The target is a HEAT repeat domain-containing protein from Burkholderiaceae.

Target sequence: MATTQDALKALIDLLHNGKNIADRGGAATGLGYIGGEEARAELIAALGKSRTSEERGIIATALGQATQR

Starting nanobody, numbered sequentially: QVQLQESGGGLVQAGGSLRLSCAASGRTARILVMGWFRQAPGKEREFVAAIDWLRGSTKYVDSVKGRFTISRDNSKNTVYLEMNSLKPEDTAVYYCGAKGPGEEGSSLPEKYDYWGQGTQVTVSS

Predicted structure:
């Protein structure tokens, strides 16, 4: 059975290794829905690495959602 | 903050078997690869085996293929190394390593972010 940890691992992998903004943005959005300390830490790190305003915006929105949890 | 704890080492006669375990605790969500390395006195730490957590794919150094098997238990955040047909040259301190997202390099110790303290394996002839 897949756990929250399994979901976090898969989304973190996609956020890091996704080939396009749709994949990486979807991963960030998913991390935002899960929330929690690990999701927030990954989203903060991803903000520091973002290369485009569009990607930064998606990650920032997800980070805001992750802090509600 | 990831902690890795190895266990299962010991003294065994040549031809024998041991099973090593490495339990990960703490913030483990970013751990995507776990591996085993070993270090004999006066030598550099060398790659033994690694497993990709999501995909289950494995990699081994040639000298252990067919004798060692790496596996994982997702529910326990634990990886195992089953060591069979042990030889005196397998004697070393065995270290568990964990690697986060990023570049390939599961066989390269410098790519690992976290390390256990090691467990001694001694194979007597």
């Amino acid at each position: 059975m897949a756990t929250t940890q399994d979901a976090l691992k898969a989304l973190i992998d996609l956020l890091h290794n996704g080939k396009n903004i749709a994949d990486r943005g979807g991963a960030a959005t998913g991390l935002g829905y899960i929330g929690g300390e690990e999701a927030r830490a990954e989203l903060i790190a991803a903000l520091g690495k973002s290369r485009t305003s569009e990607e930064r915006g998606i990650i920032a929105t997800a980070l805001g959602q992750a802090t509600q949890r | 903050q990831v902690q890795l704890q190895e266990s299962g080492g010991g003294l065994v006669q040549a031809g024998g078997s041991l099973r090593l375990s490495c339990a990960a605790s703490g913030r483990t969500a970013r751990i995507l690869v776990m591996g085993w390395f070993r270090q004999a006195p006066g030598k550099e730490r060398e790659f033994v085996a690694a497993i990709d957590w999501l995909r289950g794919s494995t990699k081994y150094v040639d000298s252990v293929k067919g004798r060692f098997t790496i596996s994982r238990d997702n529910s326990k955040n634990t990886v195992y190394l089953e060591m069979n047909s042990l030889k005196p040259e397998d004697t070393a301190v065995y270290y568990c390593g964990a690697k986060g997202p990023g570049e390939e390099g599961s066989s390269l110790p410098e790519k690992y972010d976290y390390w256990g303290q090691g467990t001694q394996v001694t194979v007597s002839s």

All structures and binding changes here are computer predictions, not laboratory measurements.

## Design 1

The binder's A29, in CDR1, rests against target L8 and E38, hydrogen-bonding to E38 through its backbone. G102, in CDR3, grazes target H16 and N17. Would A29P/G102Y be a predicted gain or loss for binding?

A large loss, so the starting nanobody remains the working design. No reliable pose emerges. Proline lacks a backbone NH and may break the E38 bond, though tyrosine's bulk could also matter.

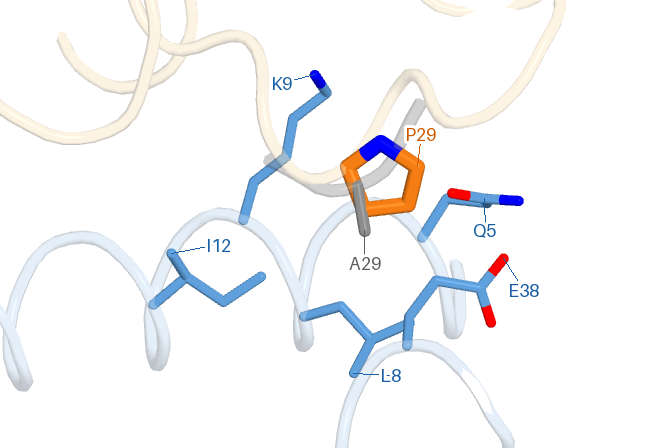
A29P near target L8 and E38, with the old side chain gray, the new one orange and target residues blue. Throughout, dashed lines are the polar contacts of just the one model drawn; the discussion ignores those that don't recur across predictions.

## Design 2

In CDR1, R30 forms a salt bridge with target E42, and L32 lies against target K9 and D13. Does R30K/L32E improve predicted recognition?

No, recognition worsens sharply, and the pair is dropped. The binder's placement becomes uncertain. Lysine keeps the charge but has less reach, while glutamate may be repelled by target D13.

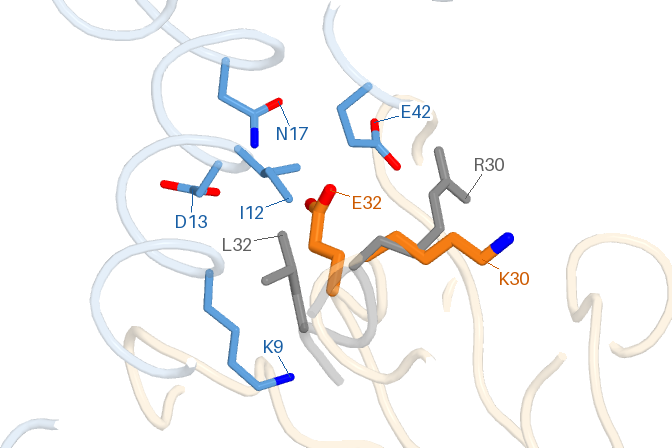
R30K/L32E near target K9, D13 and E42.

## Design 3

L32F alone changes the leucine touching target K9 and D13. Does it reduce predicted affinity?

Yes, greatly, and leucine stays. With no dependable pose, the cause is an inference: hydrophobicity seems insufficient here, and leucine's size and shape probably matter.

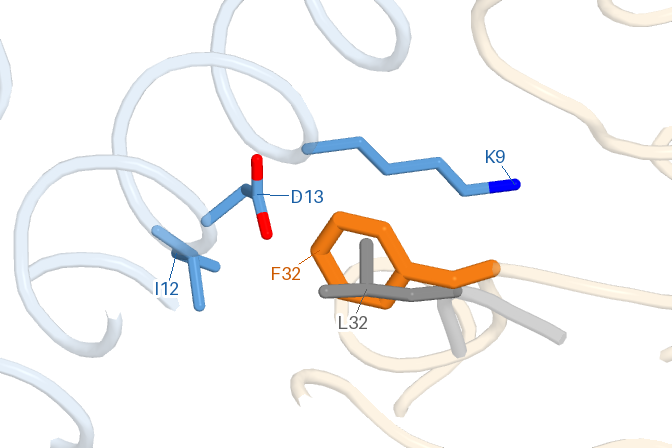
L32F near target K9, I12 and D13.

## Design 4

R30 pairs with target E42, while L54, in CDR2, contacts target K9, A10 and D13. What's the predicted binding verdict on R30S/L54F?

Unfavorable: weaker binding, so neither is kept. The complex is not modelled convincingly. Serine cannot form the salt bridge, and phenylalanine may crowd the target helix.

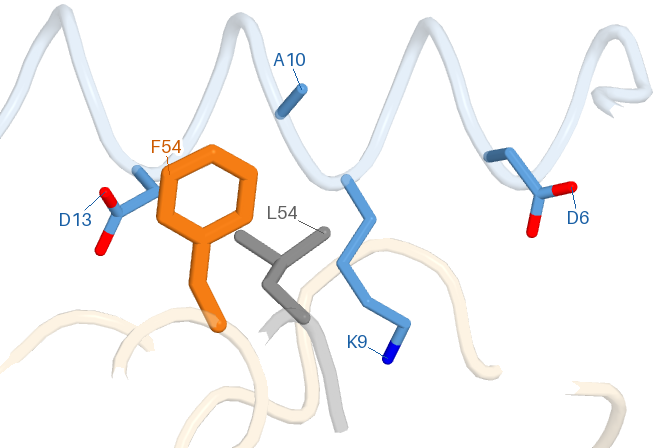
L54F near target K9, A10 and D13.

## Design 5

The backbone of T28, in CDR1, hydrogen-bonds to target K9 and E38, and L32 meets target K9 and D13. Hypothetically, would T28M/L32V make binding worse or better?

Much worse in the prediction, and both are discarded. The new contacts are uncertain. Valine may fall short of the target, or methionine may disturb the loop's backbone bonds.

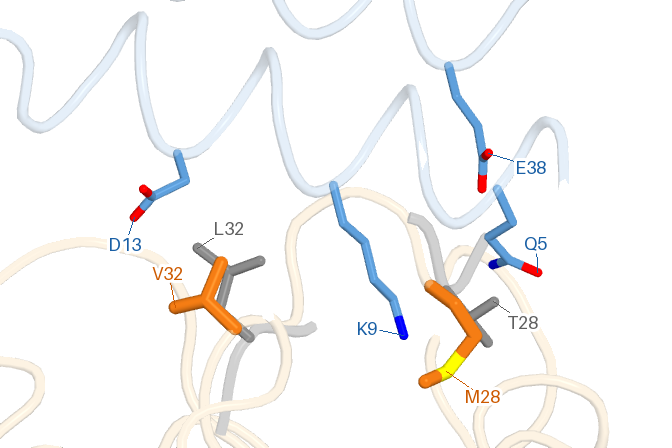
T28M/L32V near target K9, D13 and E38.

## Design 6

R30S/L32V shortens the side chains that reach target E42 and target K9 and D13, respectively. Would it be a predicted gain or loss?

A large loss, leaving the working design unchanged. No trustworthy pose results. Giving up a charge pair and some packing together plausibly loosens CDR1's hold.

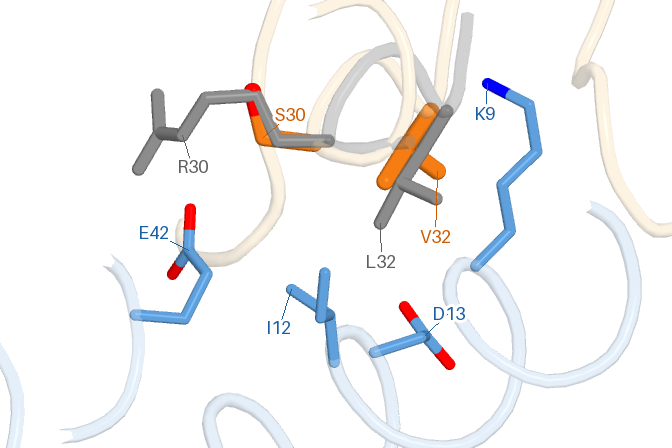
R30S/L32V near target K9, D13 and E42.

## Design 7

A29 sits against target L8 and E38, and L32 against target K9 and D13. Does A29P/L32G improve predicted recognition?

No, recognition is far poorer, and the pair is rejected. The model cannot settle on a placement. Glycine removes leucine's packing surface, and proline may constrain the loop unhelpfully.

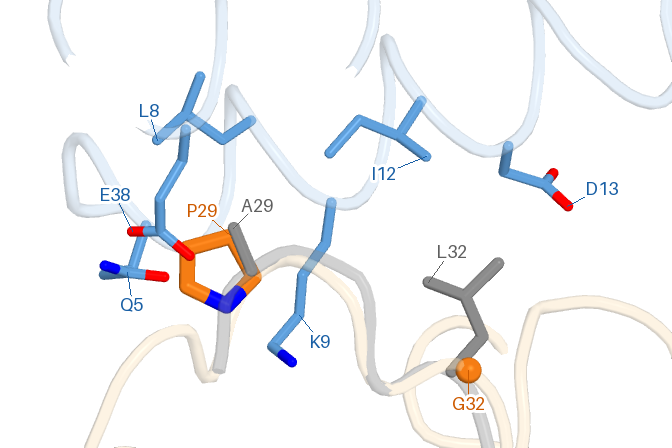
A29P/L32G, laid onto the earlier design's pose, near target L8, K9, D13 and E38.

## Design 8

A29 touches target L8 and E38, while W53, in CDR2, leans on target K9. Does A29S/W53T reduce predicted affinity?

Yes, it does, so both original residues stay. The pose is unreliable. Serine brings polarity near target L8, and threonine offers far less surface than tryptophan for the lysine's hydrocarbon chain. Either could be responsible.

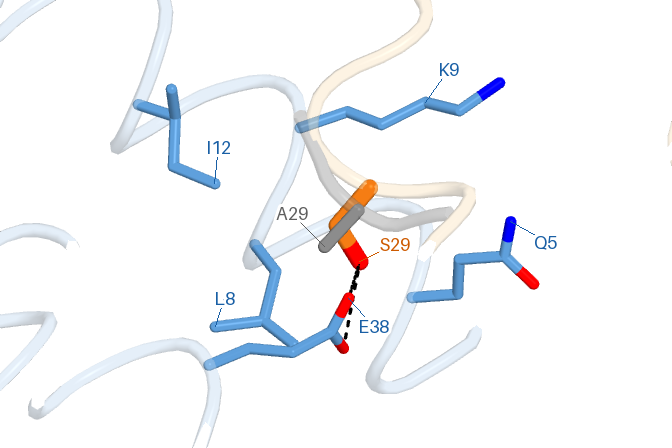
A29S near target L8, K9 and E38.

## Design 9

R27, in CDR1, lies along target E37 and E38 and forms a salt bridge with E37. G102 only brushes target H16 and N17. What's the predicted binding verdict on R27M/G102D?

Favorable: stronger binding, and this becomes the working design. M27 keeps both packing contacts without the salt bridge. D102 skims target N17, and the binder's P101 gains a backbone hydrogen bond to N17. Replacing flexible glycine may steady CDR3, but the two mutations' contributions cannot be separated.

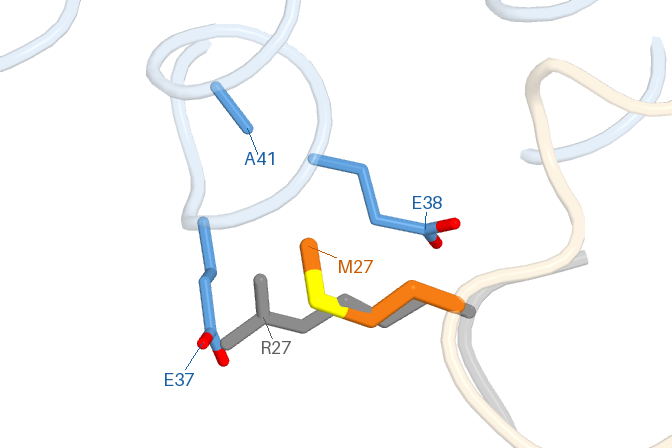
R27M near target E37, E38 and A41.

## Design 10

In CDR3, P101 rests on target H16 and bonds through its backbone to target N17, which the binder's E103 also touches. Hypothetically, would P101E/E103D make binding worse or better?

Far worse, as modelled, so neither carries forward. No credible pose appears. Losing proline's ring may relax the loop, and aspartate has less reach than glutamate.

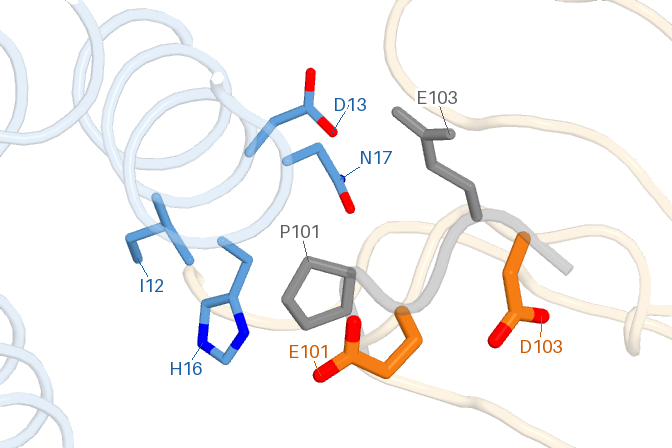
P101E/E103D, laid onto the earlier design's pose, near target H16 and N17.

## Design 11

E104, in CDR3, has no consistent contact with the target. Would E104R be a predicted gain or loss?

A gain, and it joins the working design. R104 forms a salt bridge with target D13, while the binder's R55 loses its own bridge to that residue. L54 trades contact with target D13 for target D6. The charge reversal likely helps by turning a potential repulsion into an attraction.

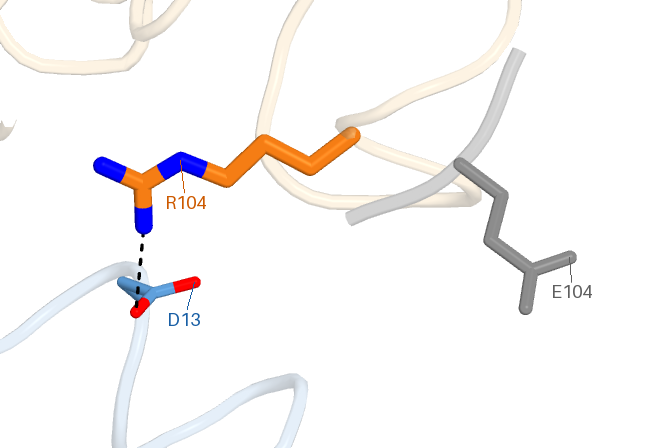
E104R near target D13, with the old binder laid onto the new pose.

## Design 12

P101 contacts target H16 and N17, and D102 now lightly touches H16. Does P101S/D102S improve predicted recognition?

No, recognition drops steeply, and the working design stands. The binding position is unresolved. Two serines may leave CDR3 too flexible, with little surface to lay against the histidine.

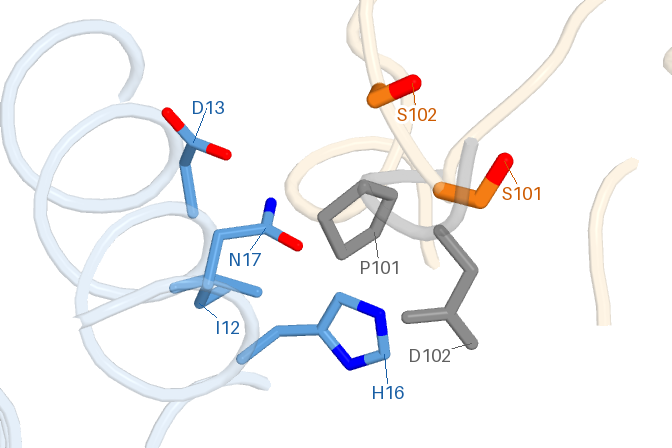
P101S/D102S near target H16 and N17.

## Design 13

T28 now hydrogen-bonds to target Q5, besides its backbone bonds to K9 and E38. A29 touches target L8 and E38, with backbone bonds to Q5 and E38. Does T28Y/A29N reduce predicted affinity?

Yes, severely, and the pair is set aside. The model offers no firm pose. Larger side chains may push this closely fitted backbone away from its partners.

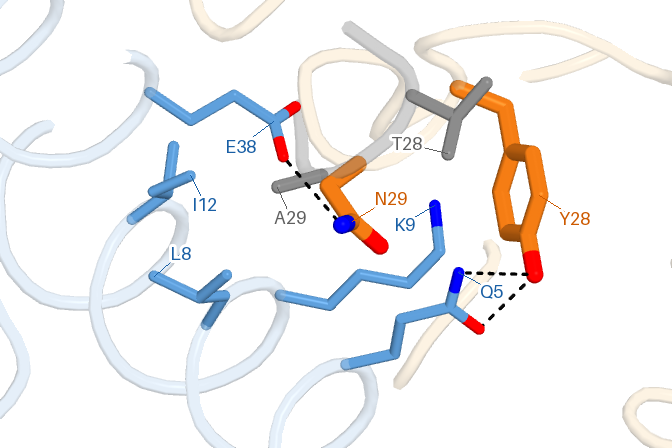
T28Y/A29N near target Q5, L8, K9 and E38.

## Design 14

Neither K99 nor E103, both in CDR3, holds a stable target contact in the working design. What's the predicted binding verdict on K99R/E103S?

Favorable: stronger binding, so both enter the working design. Neither new residue makes a lasting contact, and R30 stops packing against target I12, so the contacts do not explain the gain. Loop shape may matter, or one less negative charge near an acidic surface.

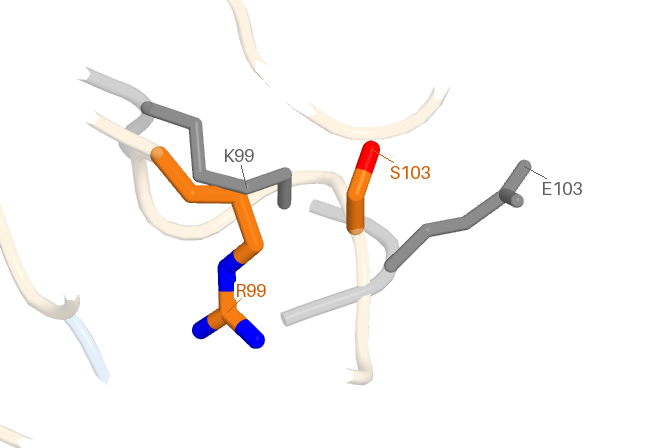
K99R/E103S, with no target residue close enough to be drawn.

## Design 15

G26, in CDR1, grazes target E38. P101 now nestles against target I12 and H16, keeping its backbone bond to N17. Hypothetically, would G26Y/P101W make binding worse or better?

Much worse by prediction, and neither is retained. The placement is doubtful. Tryptophan may not fit proline's niche, and tyrosine may restrict a bend that glycine allows.

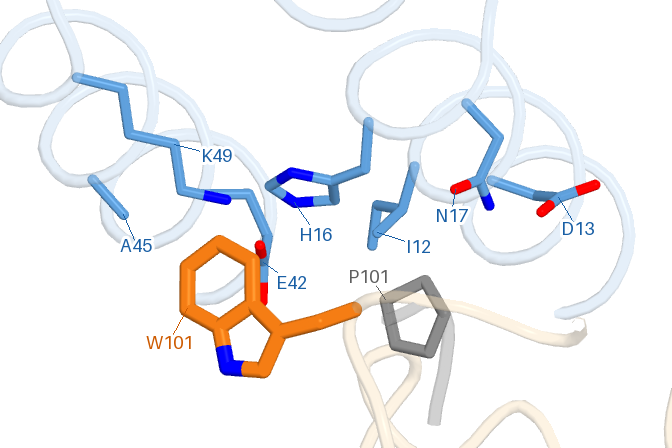
P101W near target I12, H16 and N17.

## Design 16

L32 touches target K9 and D13, and P101 touches target I12, H16 and N17. Would L32K/P101N be a predicted gain or loss?

A large loss, so the working design holds. No convincing complex forms in the model. Lysine could be repelled by target K9, and both mutations replace nonpolar packing surfaces with polar groups.

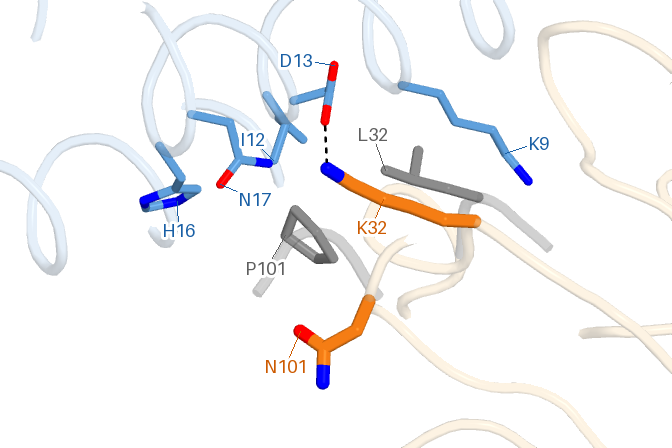
L32K/P101N near target K9, I12, D13 and H16.

## Design 17

P101 sits on target I12 and H16, and D102 now hydrogen-bonds to H16. Does P101L/D102S improve predicted recognition?

No, recognition worsens greatly, and both are dropped. The pose is again uncertain. Leucine is nonpolar but lacks proline's rigidity, and serine may not preserve the histidine bond.

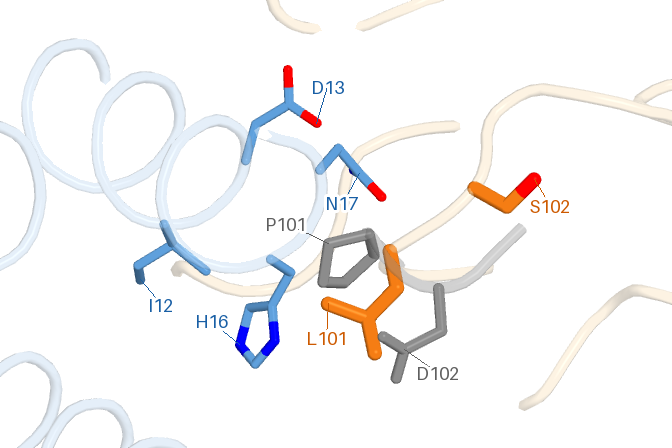
P101L/D102S near target I12, H16 and N17.

## What the predictions favor

The best overall is design 14, carrying R27M/K99R/G102D/E103S/E104R. It is predicted to bind far better than the starting nanobody, with moderate confidence in its interface.

Final sequence: QVQLQESGGGLVQAGGSLRLSCAASGMTARILVMGWFRQAPGKEREFVAAIDWLRGSTKYVDSVKGRFTISRDNSKNTVYLEMNSLKPEDTAVYYCGARGPDSRGSSLPEKYDYWGQGTQVTVSS

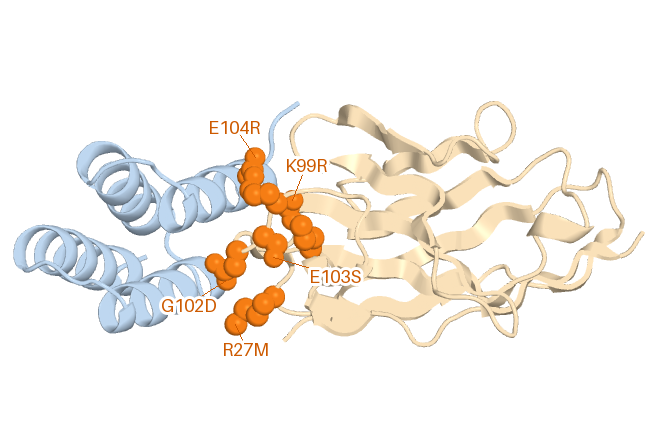
The final complex, with the target pale blue, the binder pale orange and side chains that differ from the start as orange spheres.

The predictions favor a CDR1 lying close against the target's helices. Small T28 and A29, together with I31, supply backbone hydrogen bonds across target K9 and E38. R30 provides a positive partner for target E42, while uncharged methionine serves at position 27. The binder's L32, W53 and L54 surround target K9 with nonpolar surface.

In CDR3, they favor compact, rigid P101 against target I12 and H16, an aspartate at 102 to hydrogen-bond with H16, and arginine at 104 facing target D13. R99 and S103 help as a pair, for unclear reasons.

They disfavor replacing L32 or P101, enlarging positions 28 and 29, and shortening R30. Among those changes only L32F is tested alone, so the other warnings rest on paired mutations.